A protein surface that mixes hydrophobic side chains with acids and amides sets an antibody a double problem: it must bury nonpolar groups while giving polar ones a partner or leaving them in water. Here that surface belongs to a nuclear transport factor 2 family protein, and the binder is an antibody Fv.

Target sequence: MSDKDEISKVIQTYIDGMNFSSAEKTKEAFHPNASVVGYLHGDFLEMTLADFSGFVLSQQPSPHESSNDVTYEVIDIAIEGQTAHVKVKDVYLGITFIDTLSLIKVNDQWKIYNKLFHVQEK

Starting Fv: VH: QVQLVQSGAEVKKPGASVKVSCKASGYLAHLSVIHWVRQAPGQGLEWMGYIDLLTDRTKYNEKFRGKATMTSDTSASTAYMELSSLRSDDTAVYYCARDKNSGTFLAYWGQGTTVTVSS VL: DIVMTQSPSTLSASVGDRVTITCKASQDISNKLAWYQQKPGKAPKLLISDATSLESGVPSRFSGSGSGTEFTLTISSLQPDDFATYFCQQEEKFIMTFGQGTKLEIK

In silico complex, binder last:
Amino acid sequence: MSDKDEISKVIQTYIDGMNFSSAEKTKEAFHPNASVVGYLHGDFLEMTLADFSGFVLSQQPSPHESSNDVTYEVIDIAIEGQTAHVKVKDVYLGITFIDTLSLIKVNDQWKIYNKLFHVQEK
Amino acid sequence: QVQLVQSGAEVKKPGASVKVSCKASGYLAHLSVIHWVRQAPGQGLEWMGYIDLLTDRTKYNEKFRGKATMTSDTSASTAYMELSSLRSDDTAVYYCARDKNSGTFLAYWGQGTTVTVSS
Amino acid sequence: DIVMTQSPSTLSASVGDRVTITCKASQDISNKLAWYQQKPGKAPKLLISDATSLESGVPSRFSGSGSGTEFTLTISSLQPDDFATYFCQQEEKFIMTFGQGTKLEIK
Repeated sequence: MSDKDEISKVIQTYIDGMNFSSAEKTKEAFHPNASVVGYLHGDFLEMTLADFSGFVLSQQPSPHESSNDVTYEVIDIAIEGQTAHVKVKDVYLGITFIDTLSLIKVNDQWKIYNKLFHVQEK
Repeated sequence: QVQLVQSGAEVKKPGASVKVSCKASGYLAHLSVIHWVRQAPGQGLEWMGYIDLLTDRTKYNEKFRGKATMTSDTSASTAYMELSSLRSDDTAVYYCARDKNSGTFLAYWGQGTTVTVSS
Repeated sequence: DIVMTQSPSTLSASVGDRVTITCKASQDISNKLAWYQQKPGKAPKLLISDATSLESGVPSRFSGSGSGTEFTLTISSLQPDDFATYFCQQEEKFIMTFGQGTKLEIK
């Protein structure tokens, strides 16, 4: 399986975490020391993986259960050795996010190490 | 640091309504799930429900459905609880509380709002 | 509906005593139980999460044990500051149930 195929599965797992409000899928996609950083409604957010996975879990009922599935589009992928970045546009909780994801391959597994997000105003 | 600051004490007559506020501040305040807990005089703690400050989603303990209405102002990181058709047995301290970001247990509590219903 | 039953309802003890408070769930709740301390006129304070995990700033004389349906809060050597009411609480998908409370009084 190519690195691109593996990274695409990590992105799908990240999206599934949000779509099913699964802290476990979120933790599977991210490195334990990952950070999630961006501005939401004017407030600067700097979240650990525990913070982000807790937020995802708190969304009950899940987007899937609410018939408001998370949708996404991969805009760009670039791979350099054991590092990568992916730009993803996703719609989550009715909000359109532009995610810049940094990924790292550790112990033969790709993980998201940083998520920088921007809220696209409609 | 995380803080929950509630509105002041209220004295009401039977049949009136009251709206209690809870302003959240600190780390991830506007992403908080705010729980409401009541405590009648000399009694234990009773979970009333929650509101998610980001999404305005609510869950009510069925005992309080129709009595309590939870709303929020996301931009102000403030939760509200309105109690309608007040009766003397609605006299209690009403707390708002927030979990840690893990979403399981109430690590942060407001100071409580005393609502007294008397004729 | 999960019912949480605490025992005893009131406990009289002296400074230095070892005290134990029990909480029983009507069904298996795994380790999804918390303990709170409440002093008169004050909001509850979280002491223990996930049955056994001591919260930051809570004295080490407090400990929690148990899983499934029976849980115990232990204070190894009672201090004057520990006279309060104690509540257990379970959580399932953000729905919460409290025990009725245990009042710990000075003997």

All structures and binding effects are computational predictions, not measurements. Binder residues are labelled VH or VL, and numbering runs sequentially along each chain rather than following an antibody scheme. Each round modifies the baseline, the best design up to that point, and is compared with it.

## Round 1: VH position 54

VH Leu54→Phe, in CDR-H2, is expected to enhance affinity and is carried forward. The starting Fv has no reliable placement on the target, whereas the variant sets its new ring against target Leu40, His41, Phe55, Leu93 and Ile95. A broad aromatic side chain probably fills this largely hydrophobic patch more completely than leucine can.

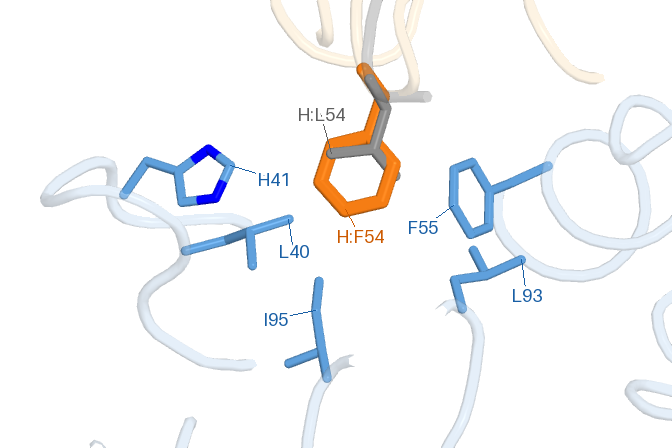
VH Leu54→Phe, with the old side chain in gray, the new one in orange, and target Leu40, His41, Phe55, Leu93 and Ile95 in blue. Dashes in these pictures mark polar contacts in a single prediction; the text goes by what most predictions agree on, which may be fewer bonds.

## Round 2: VH position 102

The CDR-H3 replacement VH Ser102→Arg underperforms in silico, so serine stays. Serine rests against Ala50 on a target helix, but with arginine the binding orientation becomes uncertain. The long, charged side chain may be hard to accommodate so near the helix.

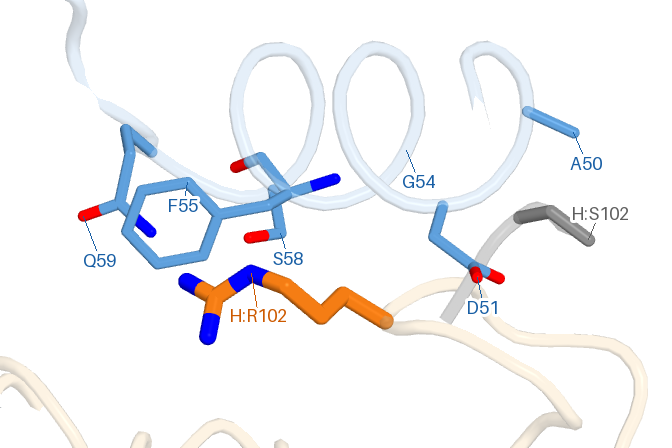
VH Ser102→Arg, with the variant superimposed on the earlier pose, near target Ala50, Asp51, Gly54, Phe55, Ser58 and Gln59.

## Round 3: VH position 31

VH Leu31→Phe, in CDR-H1, gives a poorer predicted binder and is dropped. Leucine contacts target Phe55, while the variant cannot be placed with confidence. Both side chains are hydrophobic, so the size or rigidity of the ring is the likelier obstacle.

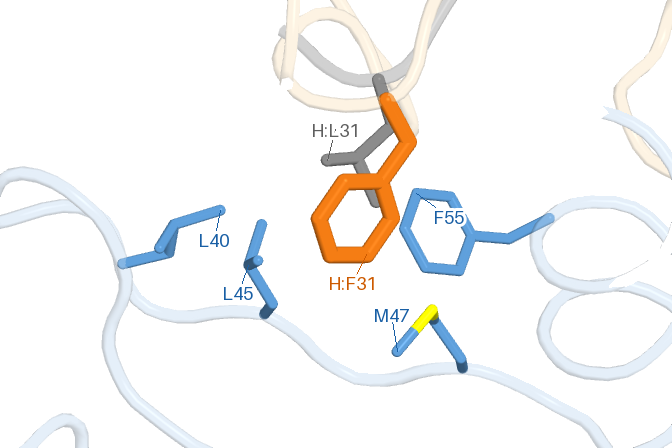
VH Leu31→Phe beside target Leu40, Leu45, Met47 and Phe55.

## Round 4: VH position 28

With VH Leu28→Thr, also in CDR-H1, the design ranks far worse, and leucine is retained. Leucine lies against target Met47 and Asp51, and without it no dependable complex emerges. Threonine, shorter and more polar, probably cannot cover the methionine as well.

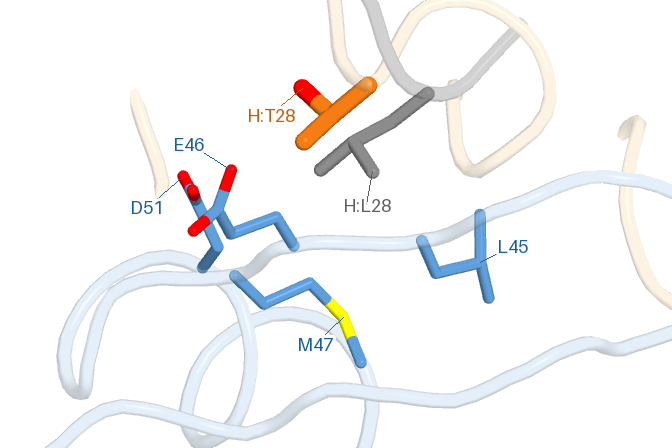
VH Leu28→Thr near target Leu45, Glu46, Met47 and Asp51.

## Round 5: VH position 54

VH Phe54→Ile is expected to reduce affinity sharply and is rejected. The ring's fit against target Leu40, His41, Phe55, Leu93 and Ile95 gives way to an ill-defined binding mode. Leucine and isoleucine both fall short here, suggesting that this patch needs the size or flat face of a ring as well as hydrophobicity.

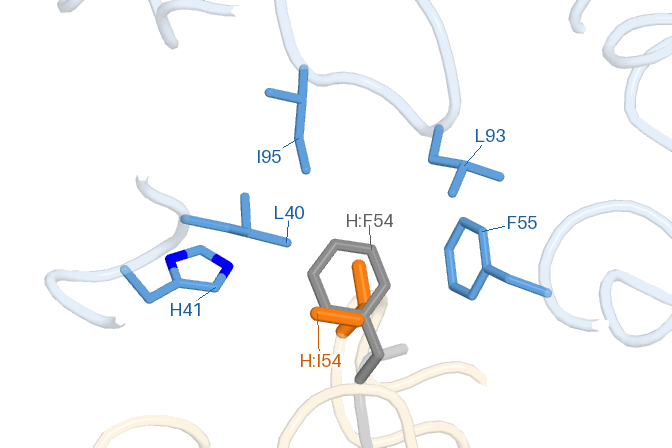
VH Phe54→Ile among target Leu40, His41, Phe55, Leu93 and Ile95.

## Round 6: VL position 94

In CDR-L3, VL Phe94→Asn is inferior by the score, leaving the baseline unchanged. Phenylalanine covers target Leu57 and Ser58, whereas asparagine only grazes target Gln60. Elsewhere, VH His30 gains contact with target His41, and VH Ser102 loses its packing against target Ala50. The loss of nonpolar surface at VL position 94 plausibly accounts for the decline.

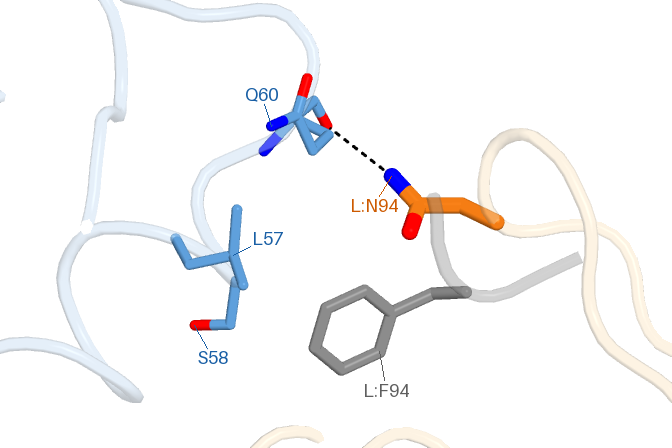
VL Phe94→Asn beside target Leu57, Ser58 and Gln60.

## Round 7: VH position 31

VH Leu31→Asp underperforms by a wide margin in silico and is discarded. It removes the leucine that meets target Phe55 and leaves the Fv's placement in doubt. Burying a carboxylate against a hydrophobic surface is likely to be costly. Together with round 3, this points to a preference for a medium-sized nonpolar side chain.

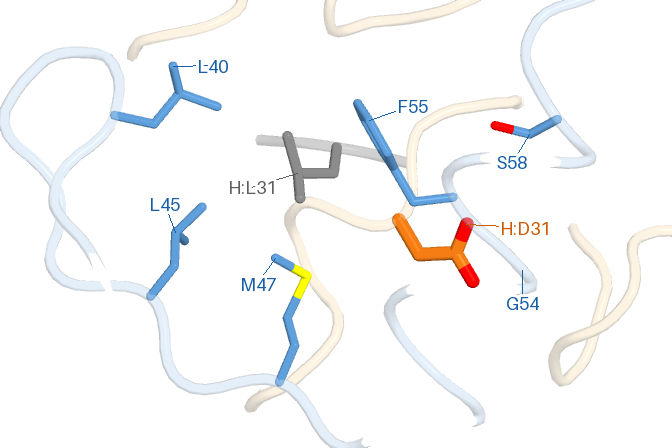
VH Leu31→Asp near target Leu40, Leu45, Met47, Gly54, Phe55 and Ser58.

## Round 8: VH position 30

VH His30→Lys, in CDR-H1, yields a better predicted binder, which becomes the baseline. Histidine simply leans on Asp43, in a target strand, while lysine forms a salt bridge with it. Histidine is mostly uncharged at neutral pH, so the gain probably comes from offering the acid a full positive charge.

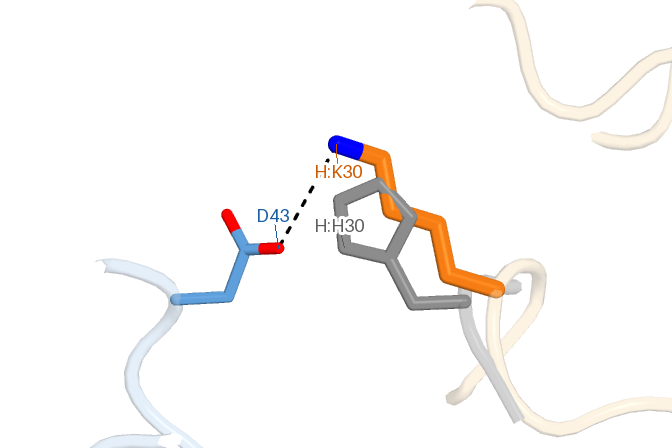
VH His30→Lys opposite target Asp43.

## Round 9: VH position 55

The CDR-H2 replacement VH Thr55→Leu ranks about level with the baseline and is not adopted. A marginal contact with target Gln59 is exchanged for packing against target Leu93. The contacts do not explain why this hydrophobic pairing brings no net benefit.

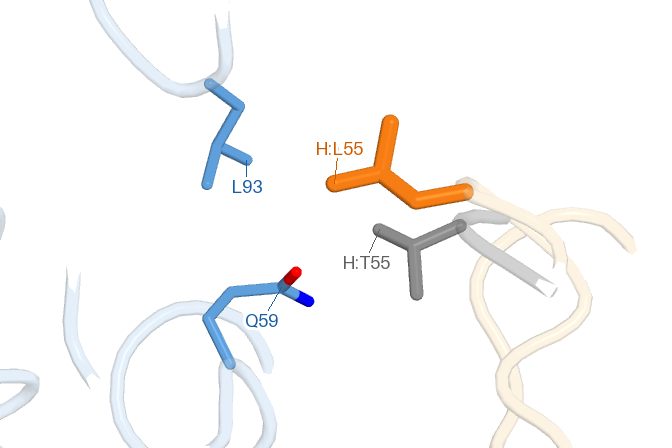
VH Thr55→Leu near target Gln59 and Leu93.

## Round 10: VH position 30

VH Lys30→Tyr is expected to reduce affinity, so lysine remains. Tyrosine lies against target Asp43 and Leu45, and VH Asn101 gains a hydrogen bond to target Asp51, but the salt bridge disappears. Charge pairing with target Asp43 appears to be worth more than these additions.

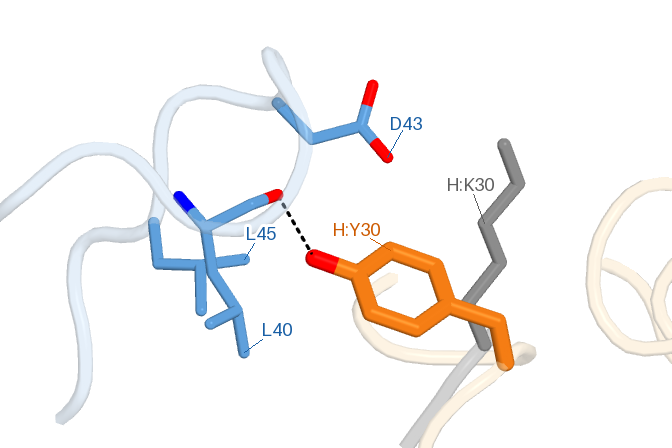
VH Lys30→Tyr beside target Leu40, Asp43 and Leu45.

## Round 11: VL position 94

VL Phe94→Leu outperforms the baseline in silico and is kept. Packing shifts from target Leu57 and Ser58 to Ser58 and Gln60, where the helix runs into a loop. Given the result with asparagine, the position seems to favor nonpolar bulk, with leucine's shape fitting better than a ring.

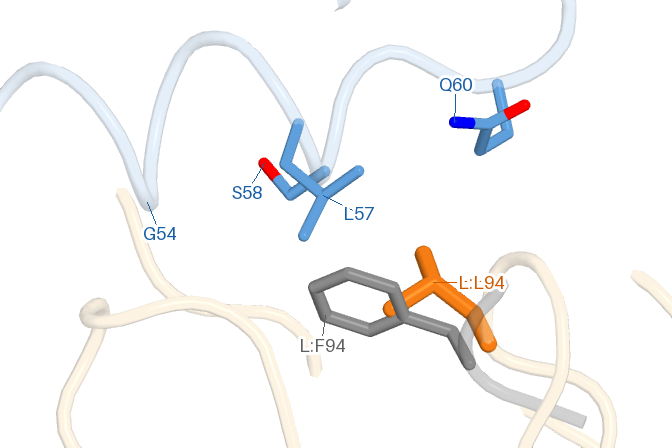
VL Phe94→Leu near target Gly54, Leu57, Ser58 and Gln60.

## Round 12: VH position 52

VH Asp52→Asn, in CDR-H2, is superior by the score and joins the baseline. Aspartate only brushes target Ser58 and Gln59, whereas asparagine hydrogen-bonds to Gln59. The amide is similar in size but adds a donor and removes a charge, and either change could help beside these neutral polar residues.

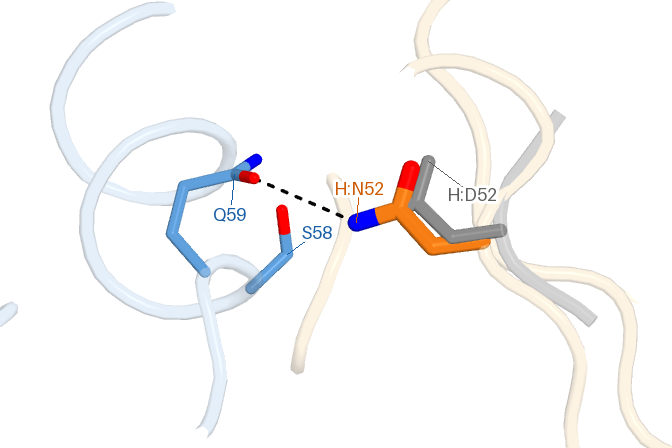
VH Asp52→Asn beside target Ser58 and Gln59.

## Round 13: VH positions 30, 57 and 102, VL position 94

The combination VH Lys30→Asn/VH Arg57→Gln/VH Ser102→Asp/VL Leu94→Arg is a much poorer predicted binder, and none of it is retained. VH Asn30 trades the salt bridge with target Asp43 for a hydrogen bond. In CDR-H2, VH Arg57 both packs against target Pro61 and hydrogen-bonds to its backbone, while glutamine finds no lasting partner. VH Asp102 skims target Gly54 and Leu57, much as serine skims Gly54 and Ser58 in this baseline.

VL Arg94 preserves packing against target Ser58 and Gln60 and adds hydrogen bonds to the side chain and backbone of Ser58. VH Thr55 also gains contact with target Leu93. The losses at VH positions 30 and 57 may outweigh these gains, but no single replacement can be blamed.

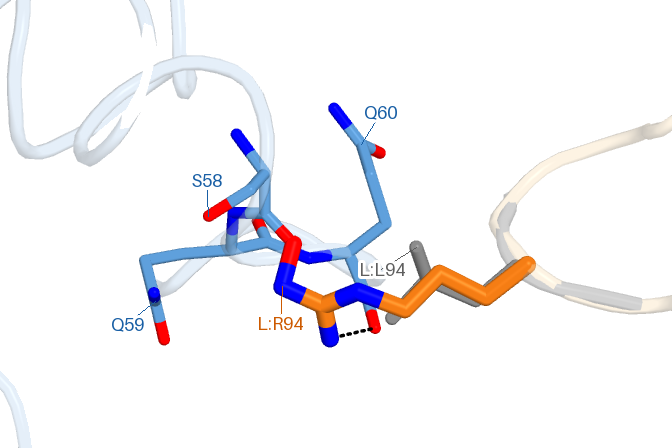
VL Leu94→Arg, with the old binder superimposed on the new pose, near target Ser58, Gln59 and Gln60.

## Round 14: VH position 50

VH Tyr50→Met, in CDR-H2, ranks worse and is set aside. Tyrosine makes only a glancing contact with target Gln60, and methionine has no consistent contact with the target. So small a difference leaves the outcome largely unexplained.

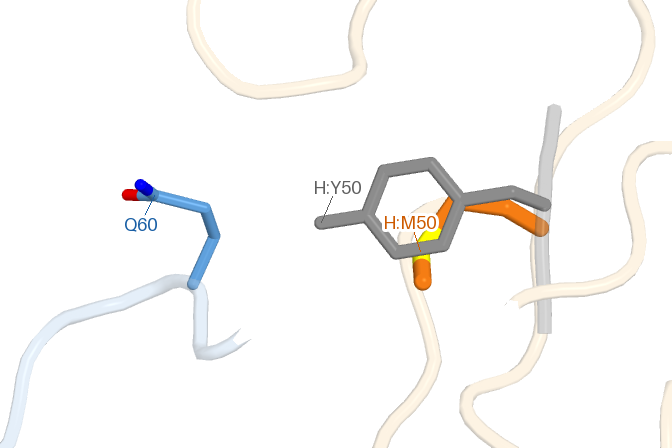
VH Tyr50→Met near target Gln60.

## Round 15: VH position 27

Predicted affinity is essentially unchanged by VH Tyr27→His, in CDR-H1, and the baseline keeps tyrosine. Both rings pack against target Asp51 and hydrogen-bond to it, but only tyrosine also bonds to the backbone of target Glu46. That additional bond appears to contribute little on balance.

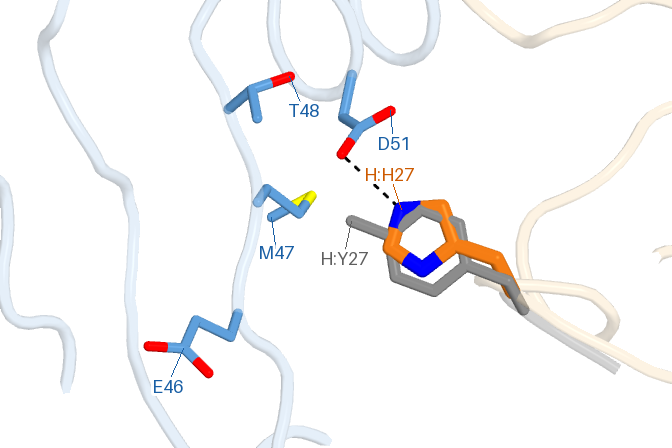
VH Tyr27→His beside target Glu46, Met47, Thr48 and Asp51.

## Round 16: VH positions 30, 57 and 101, VL position 53

Together, VH Lys30→Arg/VH Arg57→Asn/VH Asn101→Ile/VL Ser53→Thr are expected to enhance affinity, and all are carried forward. VH Arg30 maintains the salt bridge with target Asp43 and adds packing against it. In CDR-H3, VH Asn101 contacts target Ala50, whereas isoleucine lies along the helix over Asp51, Gly54 and Phe55. VH Leu31 also reaches target Met47.

VH Asn57 loses arginine's hold on target Pro61, touching it and Gln60 only lightly. VL position 53, in CDR-L2, has no stable target contact before or after. Fuller nonpolar coverage of the helix, where glycine leaves room for a close approach, is a plausible source of the gain, although no replacement is tested alone.

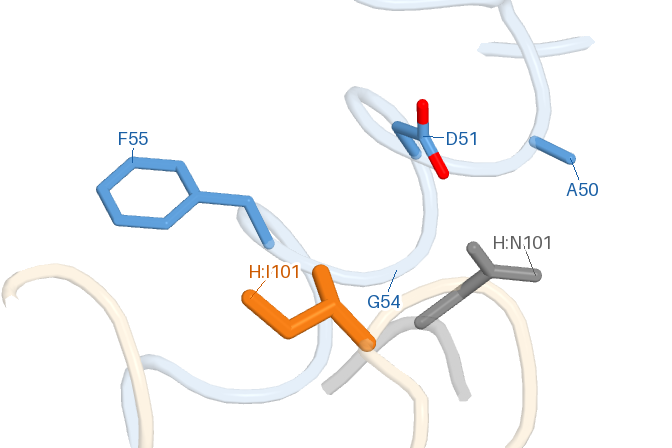
VH Asn101→Ile beside target Ala50, Asp51, Gly54 and Phe55.

## Round 17: VH positions 27, 52, 57 and 104

VH Tyr27→Arg/VH Asn52→His/VH Asn57→Trp/VH Thr104→Ile underperforms in silico, so the baseline stands. VH Arg27 retains the bond to the backbone of target Glu46, and a salt bridge to Asp51 replaces tyrosine's packing and hydrogen bond there. VH His52 still bonds to target Gln59, adds a bond to Ser58, and packs against Phe55 and Ser58. VH Trp57 turns faint contacts into packing against target Pro61 and a hydrogen bond to the Gln60 backbone, to which VH Tyr50 now bonds as well.

In CDR-H3, VH Ile104 scarcely reaches target Leu57, like threonine before it, and VH Ile101 loses contact with target Gly54. The interface looks richer overall, so the contacts neither explain the decline nor single out a cause.

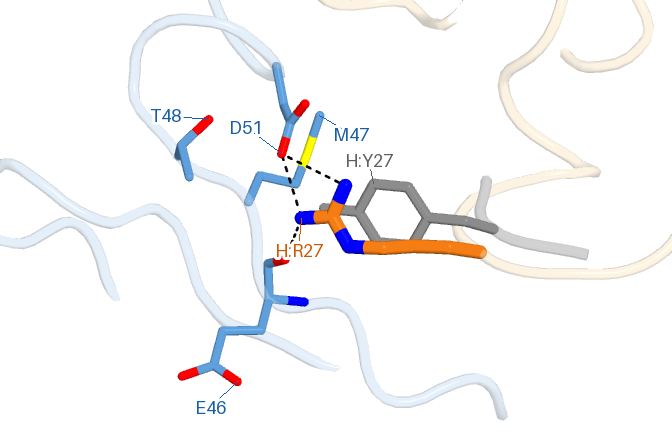
VH Tyr27→Arg near target Glu46, Met47, Thr48 and Asp51.

## The best design and what the predictions favor

The round 16 design is the best overall, ranking far better than the start and forming a confidently modelled interface. It differs from the start by VH His30→Arg/Asp52→Asn/Leu54→Phe/Arg57→Asn/Asn101→Ile and VL Ser53→Thr/Phe94→Leu.

Final Fv: VH: QVQLVQSGAEVKKPGASVKVSCKASGYLARLSVIHWVRQAPGQGLEWMGYINLFTDNTKYNEKFRGKATMTSDTSASTAYMELSSLRSDDTAVYYCARDKISGTFLAYWGQGTTVTVSS VL: DIVMTQSPSTLSASVGDRVTITCKASQDISNKLAWYQQKPGKAPKLLISDATTLESGVPSRFSGSGSGTEFTLTISSLQPDDFATYFCQQEEKLIMTFGQGTKLEIK

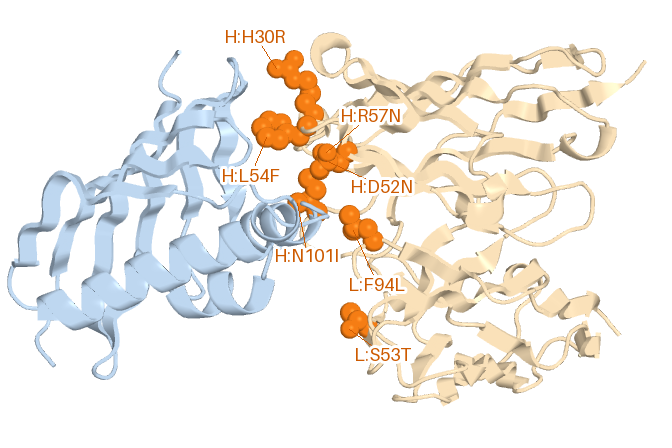
The final complex, with the target in pale blue, the Fv in pale orange, and side chains that differ from the start as orange spheres.

The predictions favor a hydrophobic core supplied mainly by VH. It comprises an aromatic ring at VH position 54, against target Leu40, Phe55, Leu93 and Ile95, and leucines at VH positions 28 and 31, over target Met47, Asp51 and Phe55. VH Ile101 extends this core along the helix, though its benefit is seen only in combination. VH Thr55 and the small VH Ser102 flank it at target Leu93 and Ala50, respectively. At VL position 94, leucine is preferred against target Ser58 and Gln60, with VL Lys93 also contacting that glutamine.

Around the core, the favored polar partners are a positive charge at VH position 30 for target Asp43, a neutral amide at VH position 52 for target Gln59, and a hydrogen-bonding ring at VH position 27 for target Asp51.

The predictions argue against short polar or acidic residues in place of the CDR-H1 leucines, greater bulk at VH position 31, aliphatic substitutes at VH position 54, and loss of the charge at VH position 30. They also disfavor methionine at VH position 50, arginine at VH position 102 and asparagine at VL position 94. Added contacts do not reliably improve predicted binding, which appears to depend on each side chain matching the size and polarity of the surface it meets.